Redesigning a minibinder for a Stappiaceae twin-arginine translocation pathway signal protein

The surface covered by the binder ran along a largely hydrophobic helix and across a neighboring strand and loops bearing aromatic and basic side chains. It belonged to a twin-arginine translocation pathway signal protein from Stappiaceae, possibly one domain of a longer chain. All structures and binding outcomes described here were computed, and none was measured.

Target sequence: MPDPITGYAIGGHDPVSYFVDGYPRKGSREYTYKWGDTEWVFVNKGNMEAFKLHPNAYAPMFAACGGYGLSEGFATAGNPFIYAIVEGRLMFFYSVVNRFLFIVNGTQRLTEARSHAETVGCLPE

Starting binder, 74 residues: MTKEELKEAIKQMILKIMSKALSEIYDDVVADVRKKYPDDSEDEIMVKVDKIRMEIEKIFPEAYHFLERKVNKL

Modelled complex:
Amino acid sequence: MPDPITGYAIGGHDPVSYFVDGYPRKGSREYTYKWGDTEWVFVNKGNMEAFKLHPNAYAPMFAACGGYGLSEGFATAGNPFIYAIVEGRLMFFYSVVNRFLFIVNGTQRLTEARSHAETVGCLPE
Amino acid sequence: MTKEELKEAIKQMILKIMSKALSEIYDDVVADVRKKYPDDSEDEIMVKVDKIRMEIEKIFPEAYHFLERKVNKL
């Protein structure tokens, strides 16, 4: 029966699917990997193996904090359905407006987000 | 107010207007998908929303940068 485990990273969405499929896909309990003190799930074995090889390439930036709020100096919950690929990395946002405001000034916003990540508690694992 | 301060104020007003429009478009798309697919799970709804939204929202950053360039030349 599906979902004997709750609390998978990023709502149980496969972090590799954002790159290979261009949208979030729910992972399977058949393909799991513990990384960064959480369980990650994947659509298939290939995605799981890709993540194992380069977890930081696929895991969302900022421990899945919203990028815009972080650029403003505060933590927000990243929504797995509101995202972008920023400089080759997955980033989540709290809202579509946050994503828009981040993207229009992305280079500076990314710099600001990085400067706040440690203090706010949004460091990557 | 300096000319540069005026340009920045105009750009901020444009961003506010576009943000409101985007929020309304997103809400309308979500509502339309929910109405058309009432038995879909939240994930299924949001995947459909994402596909429709991405086609509409590709224009917003490009439109802003077009307007930004016009404002900077004032």

The binder's first helix lay against target V96, V97, F100 and L101. Its second helix stretched from target H13, Y23, K26 and F81, past Y83 and R99, to F100, I103 and V104. Each mutant carried swaps in the binder and was compared with the template, the best design up to that point.

P61K+Y64V was predicted to be neutral. Both positions lay late in the second helix. Lysine gave up the proline's contact with target F100 but reached V104 and hydrogen-bonded to the backbone of I103, while valine only grazed F100 and V104, which the tyrosine had covered. Gains and losses may have canceled, and the starting design remained the template.

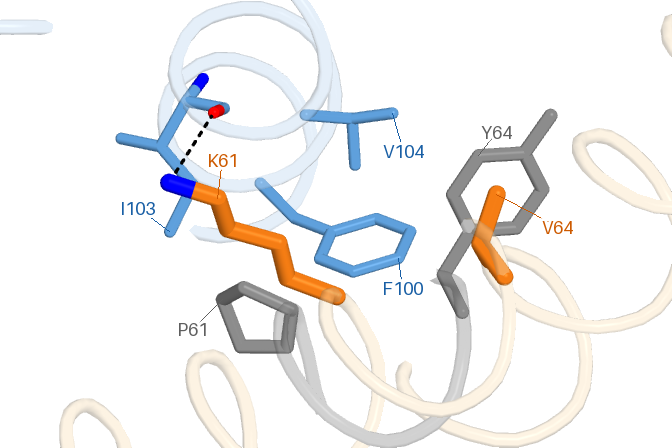
P61K+Y64V beside target F100, I103 and V104, with old side chains in gray, new ones in orange and target residues in blue. In every panel, a dashed line is a polar contact in that particular model; the text goes by what most predictions agree on, which may be fewer bonds.

D43E+F60Y ranked about level with the template and was not kept. At the near end of the second helix, the longer glutamate retained the hydrogen bond to target H13 and the contacts with K26 and F81, though not the salt bridge to K26. Tyrosine at 60 rested on target F100 as phenylalanine had. Both swaps largely preserved the original chemistry.

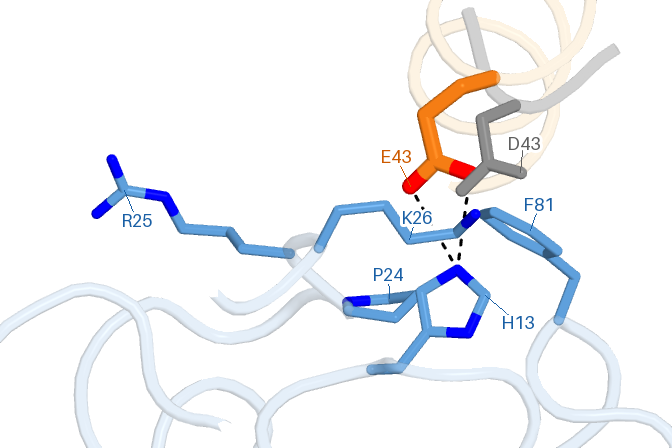
D43E with target H13, K26 and F81.

M54Q+P61I came out ahead in the prediction. Midway along the second helix, glutamine hydrogen-bonded to target Y83, where methionine had made no lasting contact. Isoleucine kept the proline's contacts with target F100 and I103 and added V104. Binder D50 also exchanged its hydrogen bond with Y83 for a salt bridge with R99. A larger hydrophobic side chain plausibly suited this nonpolar patch, and removing proline may have steadied the helix, but the swaps were not tested separately. This mutant became the template.

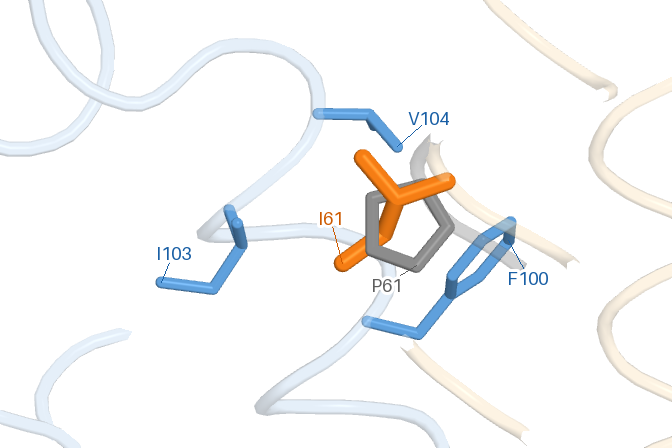
P61I with target F100, I103 and V104.

Y26M+V47Y ranked far lower. In the first helix, methionine scarcely reached target V96, against which the tyrosine had rested. In the second, the new tyrosine at 47 touched target Y23 but lost valine's contact with F81, and the salt bridge from binder D50 to R99 disappeared. Thinner coverage of V96, an awkwardly large ring beside the loops, or both could have been responsible.

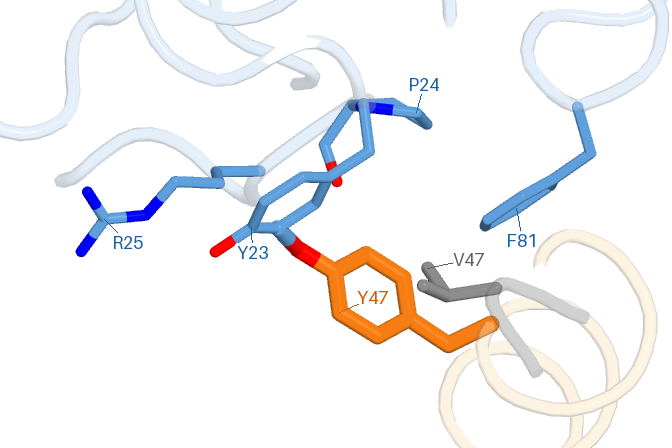
V47Y with target Y23, P24 and F81.

M46Q+R53M, both in the second helix, was more likely to bind, by the model. Glutamine lay against target F81 much as methionine had. The arginine at 53 had touched target V96 but placed its positive charge near R99, and methionine kept the contact without the charge. Binder K51 and Q54 also gained contacts with target Y23 and R99, respectively. Relief of repulsion was the likeliest explanation, although M46Q may have contributed. Both swaps were carried into the new template.

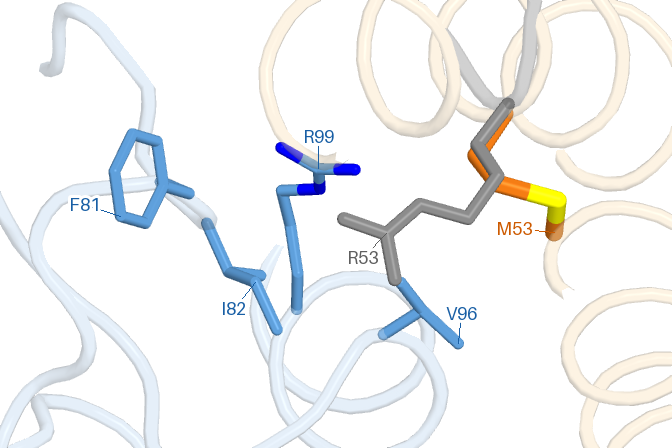
R53M with target F81, I82, V96 and R99.

L22R+E57H was predicted to be strongly deleterious. In the template, L22 of the first helix touched target F100, and E57 of the second formed a salt bridge with R99. The mutant could not be placed reliably on the target, so its contacts were unknown. Burying arginine at a hydrophobic site could have been costly, as could bringing a histidine ring up to R99.

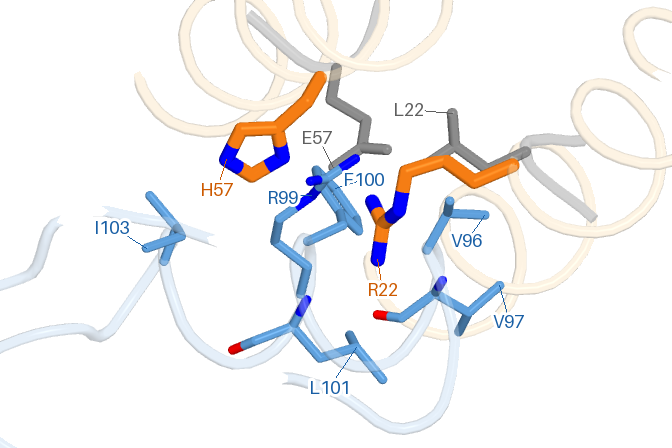
L22R+E57H laid onto the template's pose, near target V96, R99 and F100.

With L15V+V47F, the design fell behind in the prediction. The shorter valine in the first helix only brushed target F100 and L101, both of which leucine had reached. Phenylalanine at 47 met target Y23 and F81 but lost P24, and nearby binder D43 lost its hydrogen bond to H13. As with the earlier tyrosine, a ring may have fitted these loops less well than valine, though the shortening at 15 was another candidate.

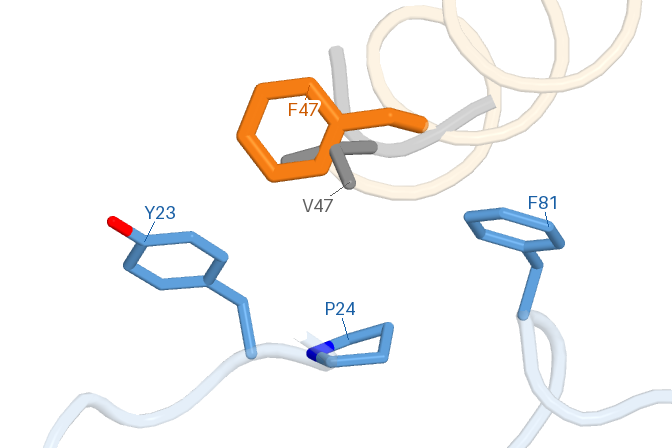
V47F with target Y23, P24 and F81.

S19N+D43I ranked lower. Asparagine in the first helix made fuller contact with target V97 and L101 than serine had, although binder L15 lost L101. Isoleucine at 43 still touched target F81 but could form neither the hydrogen bond to H13 nor the salt bridge to K26. Since glutamate had been tolerated there, losing the carboxylate was a plausible cause.

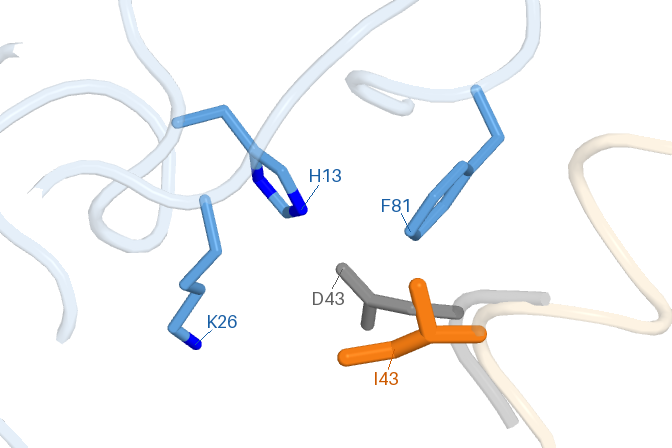
D43I with target H13, K26 and F81.

Q54M+A63M made no appreciable difference to the prediction, and the template stood. The restored methionine at 54 leaned on target Y83, whereas glutamine had been touching R99. Position 63, also in the second helix, had no persistent target contact with either side chain. Glutamine therefore seemed dispensable, hinting that P61I had supplied more of the earlier gain.

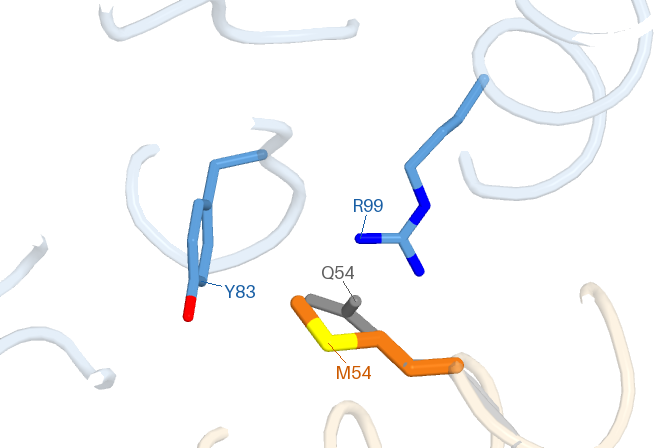
Q54M with target Y83 and R99.

Q54D+E57V was less likely to bind, by the model. Both new side chains were shorter. Aspartate hardly reached target R99 despite its complementary charge, and valine gave up the salt bridge while only skimming R99 and F100. The middle of the second helix may have been left with too little contact at these two positions together.

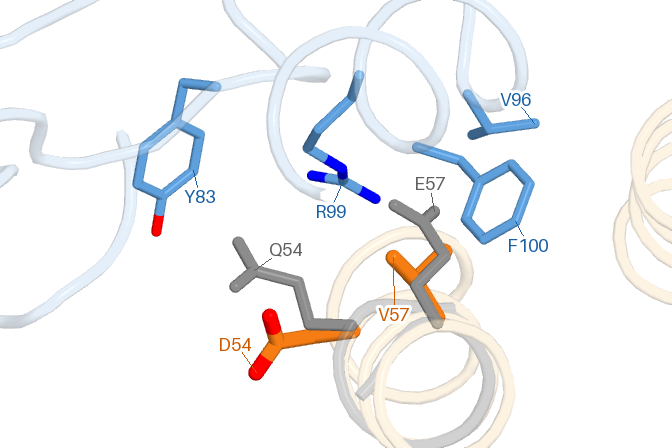
Q54D+E57V with target Y83, V96, R99 and F100.

For L15K+Q46H, the predicted effect was neutral, and neither swap was retained. Lysine lost leucine's contact with target F100 but stayed against L101 and hydrogen-bonded to N105. Its long aliphatic stem could apparently stand in for part of the leucine while its tip found a polar partner. Histidine at 46 touched target F81, as glutamine and methionine had.

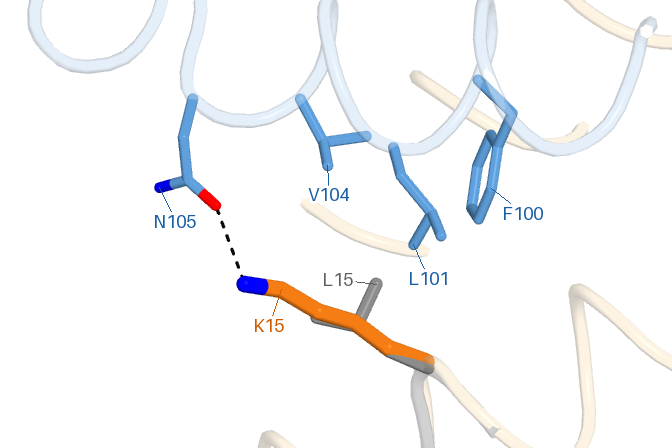
L15K with target F100, L101, V104 and N105.

Y26K+E57R came out far behind, and the prediction gave no dependable arrangement of the complex. The swaps removed the tyrosine that covered target V96 and replaced the acidic partner of target R99 with another arginine. Charge beside a hydrophobic residue and repulsion from R99 were both reasonable suspects, but there were no trustworthy contacts to distinguish them.

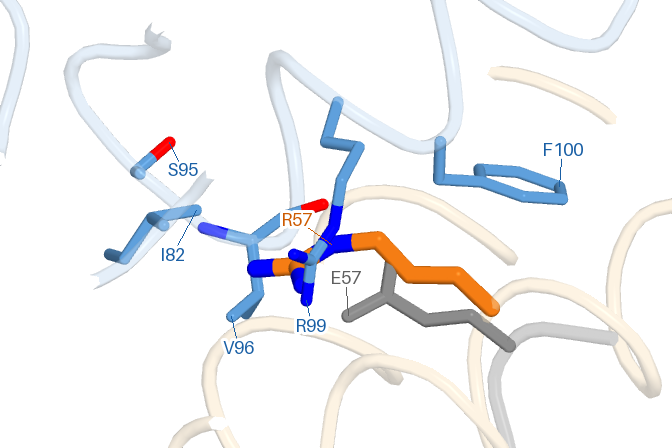
E57R laid onto the template's pose, near target V96, R99 and F100.

V47T+E57T ranked alongside the template without replacing it. Threonine at 47, similar in shape to valine, held target Y23 but lost P24 and F81. Threonine at 57 traded the salt bridge for contact with target F100, while binder Q54 hydrogen-bonded to the backbone of Y83 and binder L22 reached V96. The salt bridge at 57 was thus not essential, at least with these new contacts present.

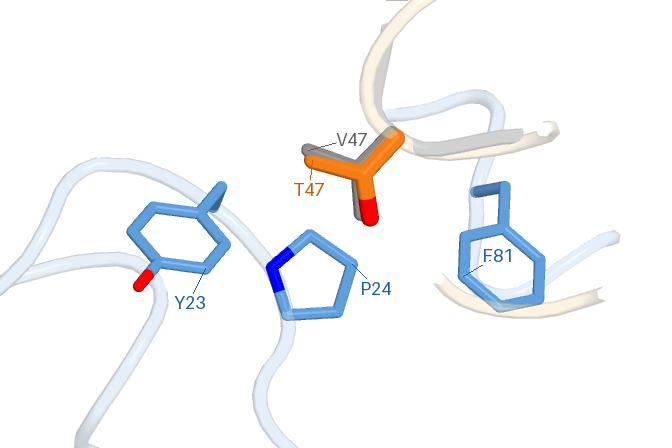
V47T with target Y23, P24 and F81.

The prediction for E57W+Y64M was strongly deleterious. Tryptophan replaced the salt bridge with contacts to target R99 and I103, and methionine at 64 touched F100 as well as the tyrosine's partner, V104. Elsewhere, binder M53, Q54 and H65 lost their contacts with target V96, R99 and V104, respectively. The bulky indole may have displaced the second helix, though Y64M could not be excluded as a cause.

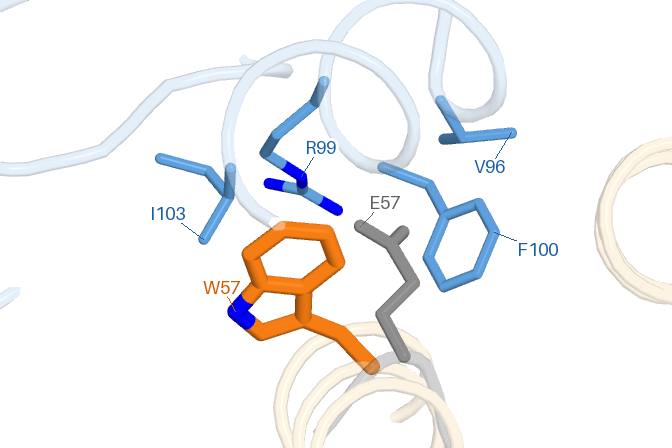
E57W with target V96, R99, F100 and I103.

Q54V+E57L was about as likely to bind as the template, by the model, and was set aside. Valine at 54 made only glancing contact with target R99, but leucine at 57 lay against both R99 and F100. Binder I61 lost F100 and V104, while binder L22 gained V96. Leucine's fuller contact, compared with the earlier valine at 57, may have offset the missing salt bridge.

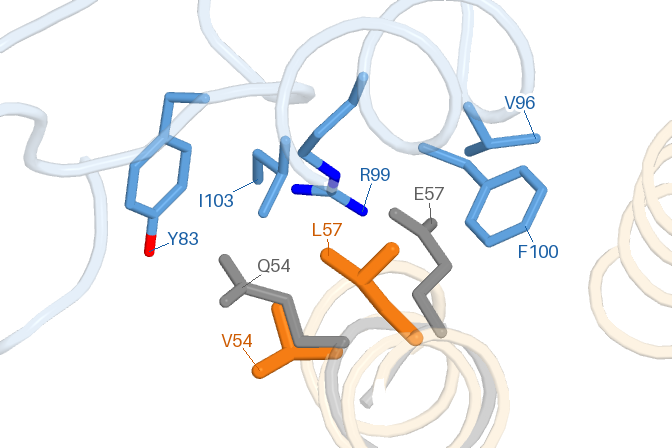
Q54V+E57L with target Y83, V96, R99, F100 and I103.

E57Y+I61R came out behind in the prediction. Tyrosine touched target R99 and I103 in place of the salt bridge, and arginine kept only I103 from the patch that isoleucine had covered. Binder D50 also lost its salt bridge to R99, and binder M53 lost V96. Another ring at 57 and poorer hydrophobic coverage at 61 could each have contributed.

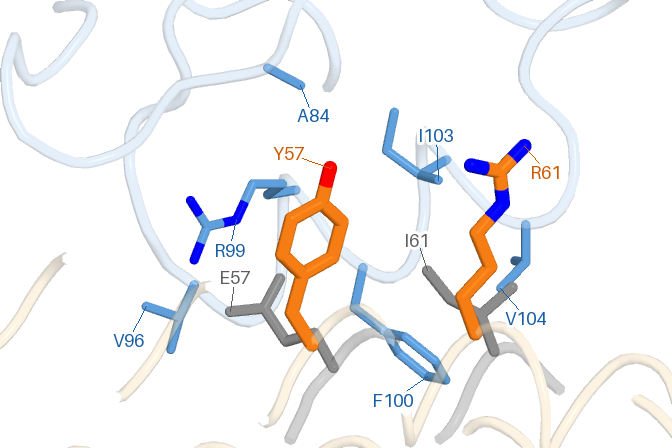
E57Y+I61R with target R99, F100, I103 and V104.

The best design overall was M46Q+R53M+M54Q+P61I. It ranked far higher than the starting binder, and its interface was predicted with confidence.

Final binder: MTKEELKEAIKQMILKIMSKALSEIYDDVVADVRKKYPDDSEDEIQVKVDKIMQEIEKIFIEAYHFLERKVNKL

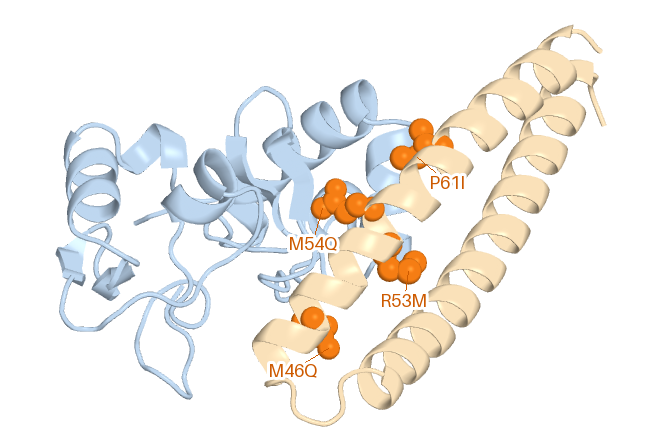
The final complex, with the target in pale blue, the binder in pale orange and side chains that differ from the start as orange spheres.

The predictions favored broad hydrophobic coverage of the target helix. Binder L15, M18, L22, F60 and I61 surrounded target F100, with I61 extending to I103 and joining Y64 and H65 at V104. Binder Y26 and an uncharged M53 covered target V96. Around target R99, the preferred design placed the acids D50 and E57, although threonine or leucine could serve at 57. Against the target loops, the predictions favored an acid at binder 43 for H13 and K26 and a small branched side chain at 47 for Y23, P24 and F81. Binder positions 46 and 54 accepted more varied chemistry, and 15 tolerated lysine.

Because swaps came in pairs, the things to avoid remained inferences. The predictions disfavored designs with positive charge facing target R99, aromatic rings at binder 47 or 57, arginine at 22 or 61, replacement of binder Y26, a hydrophobic residue at 43, or short side chains at both 54 and 57.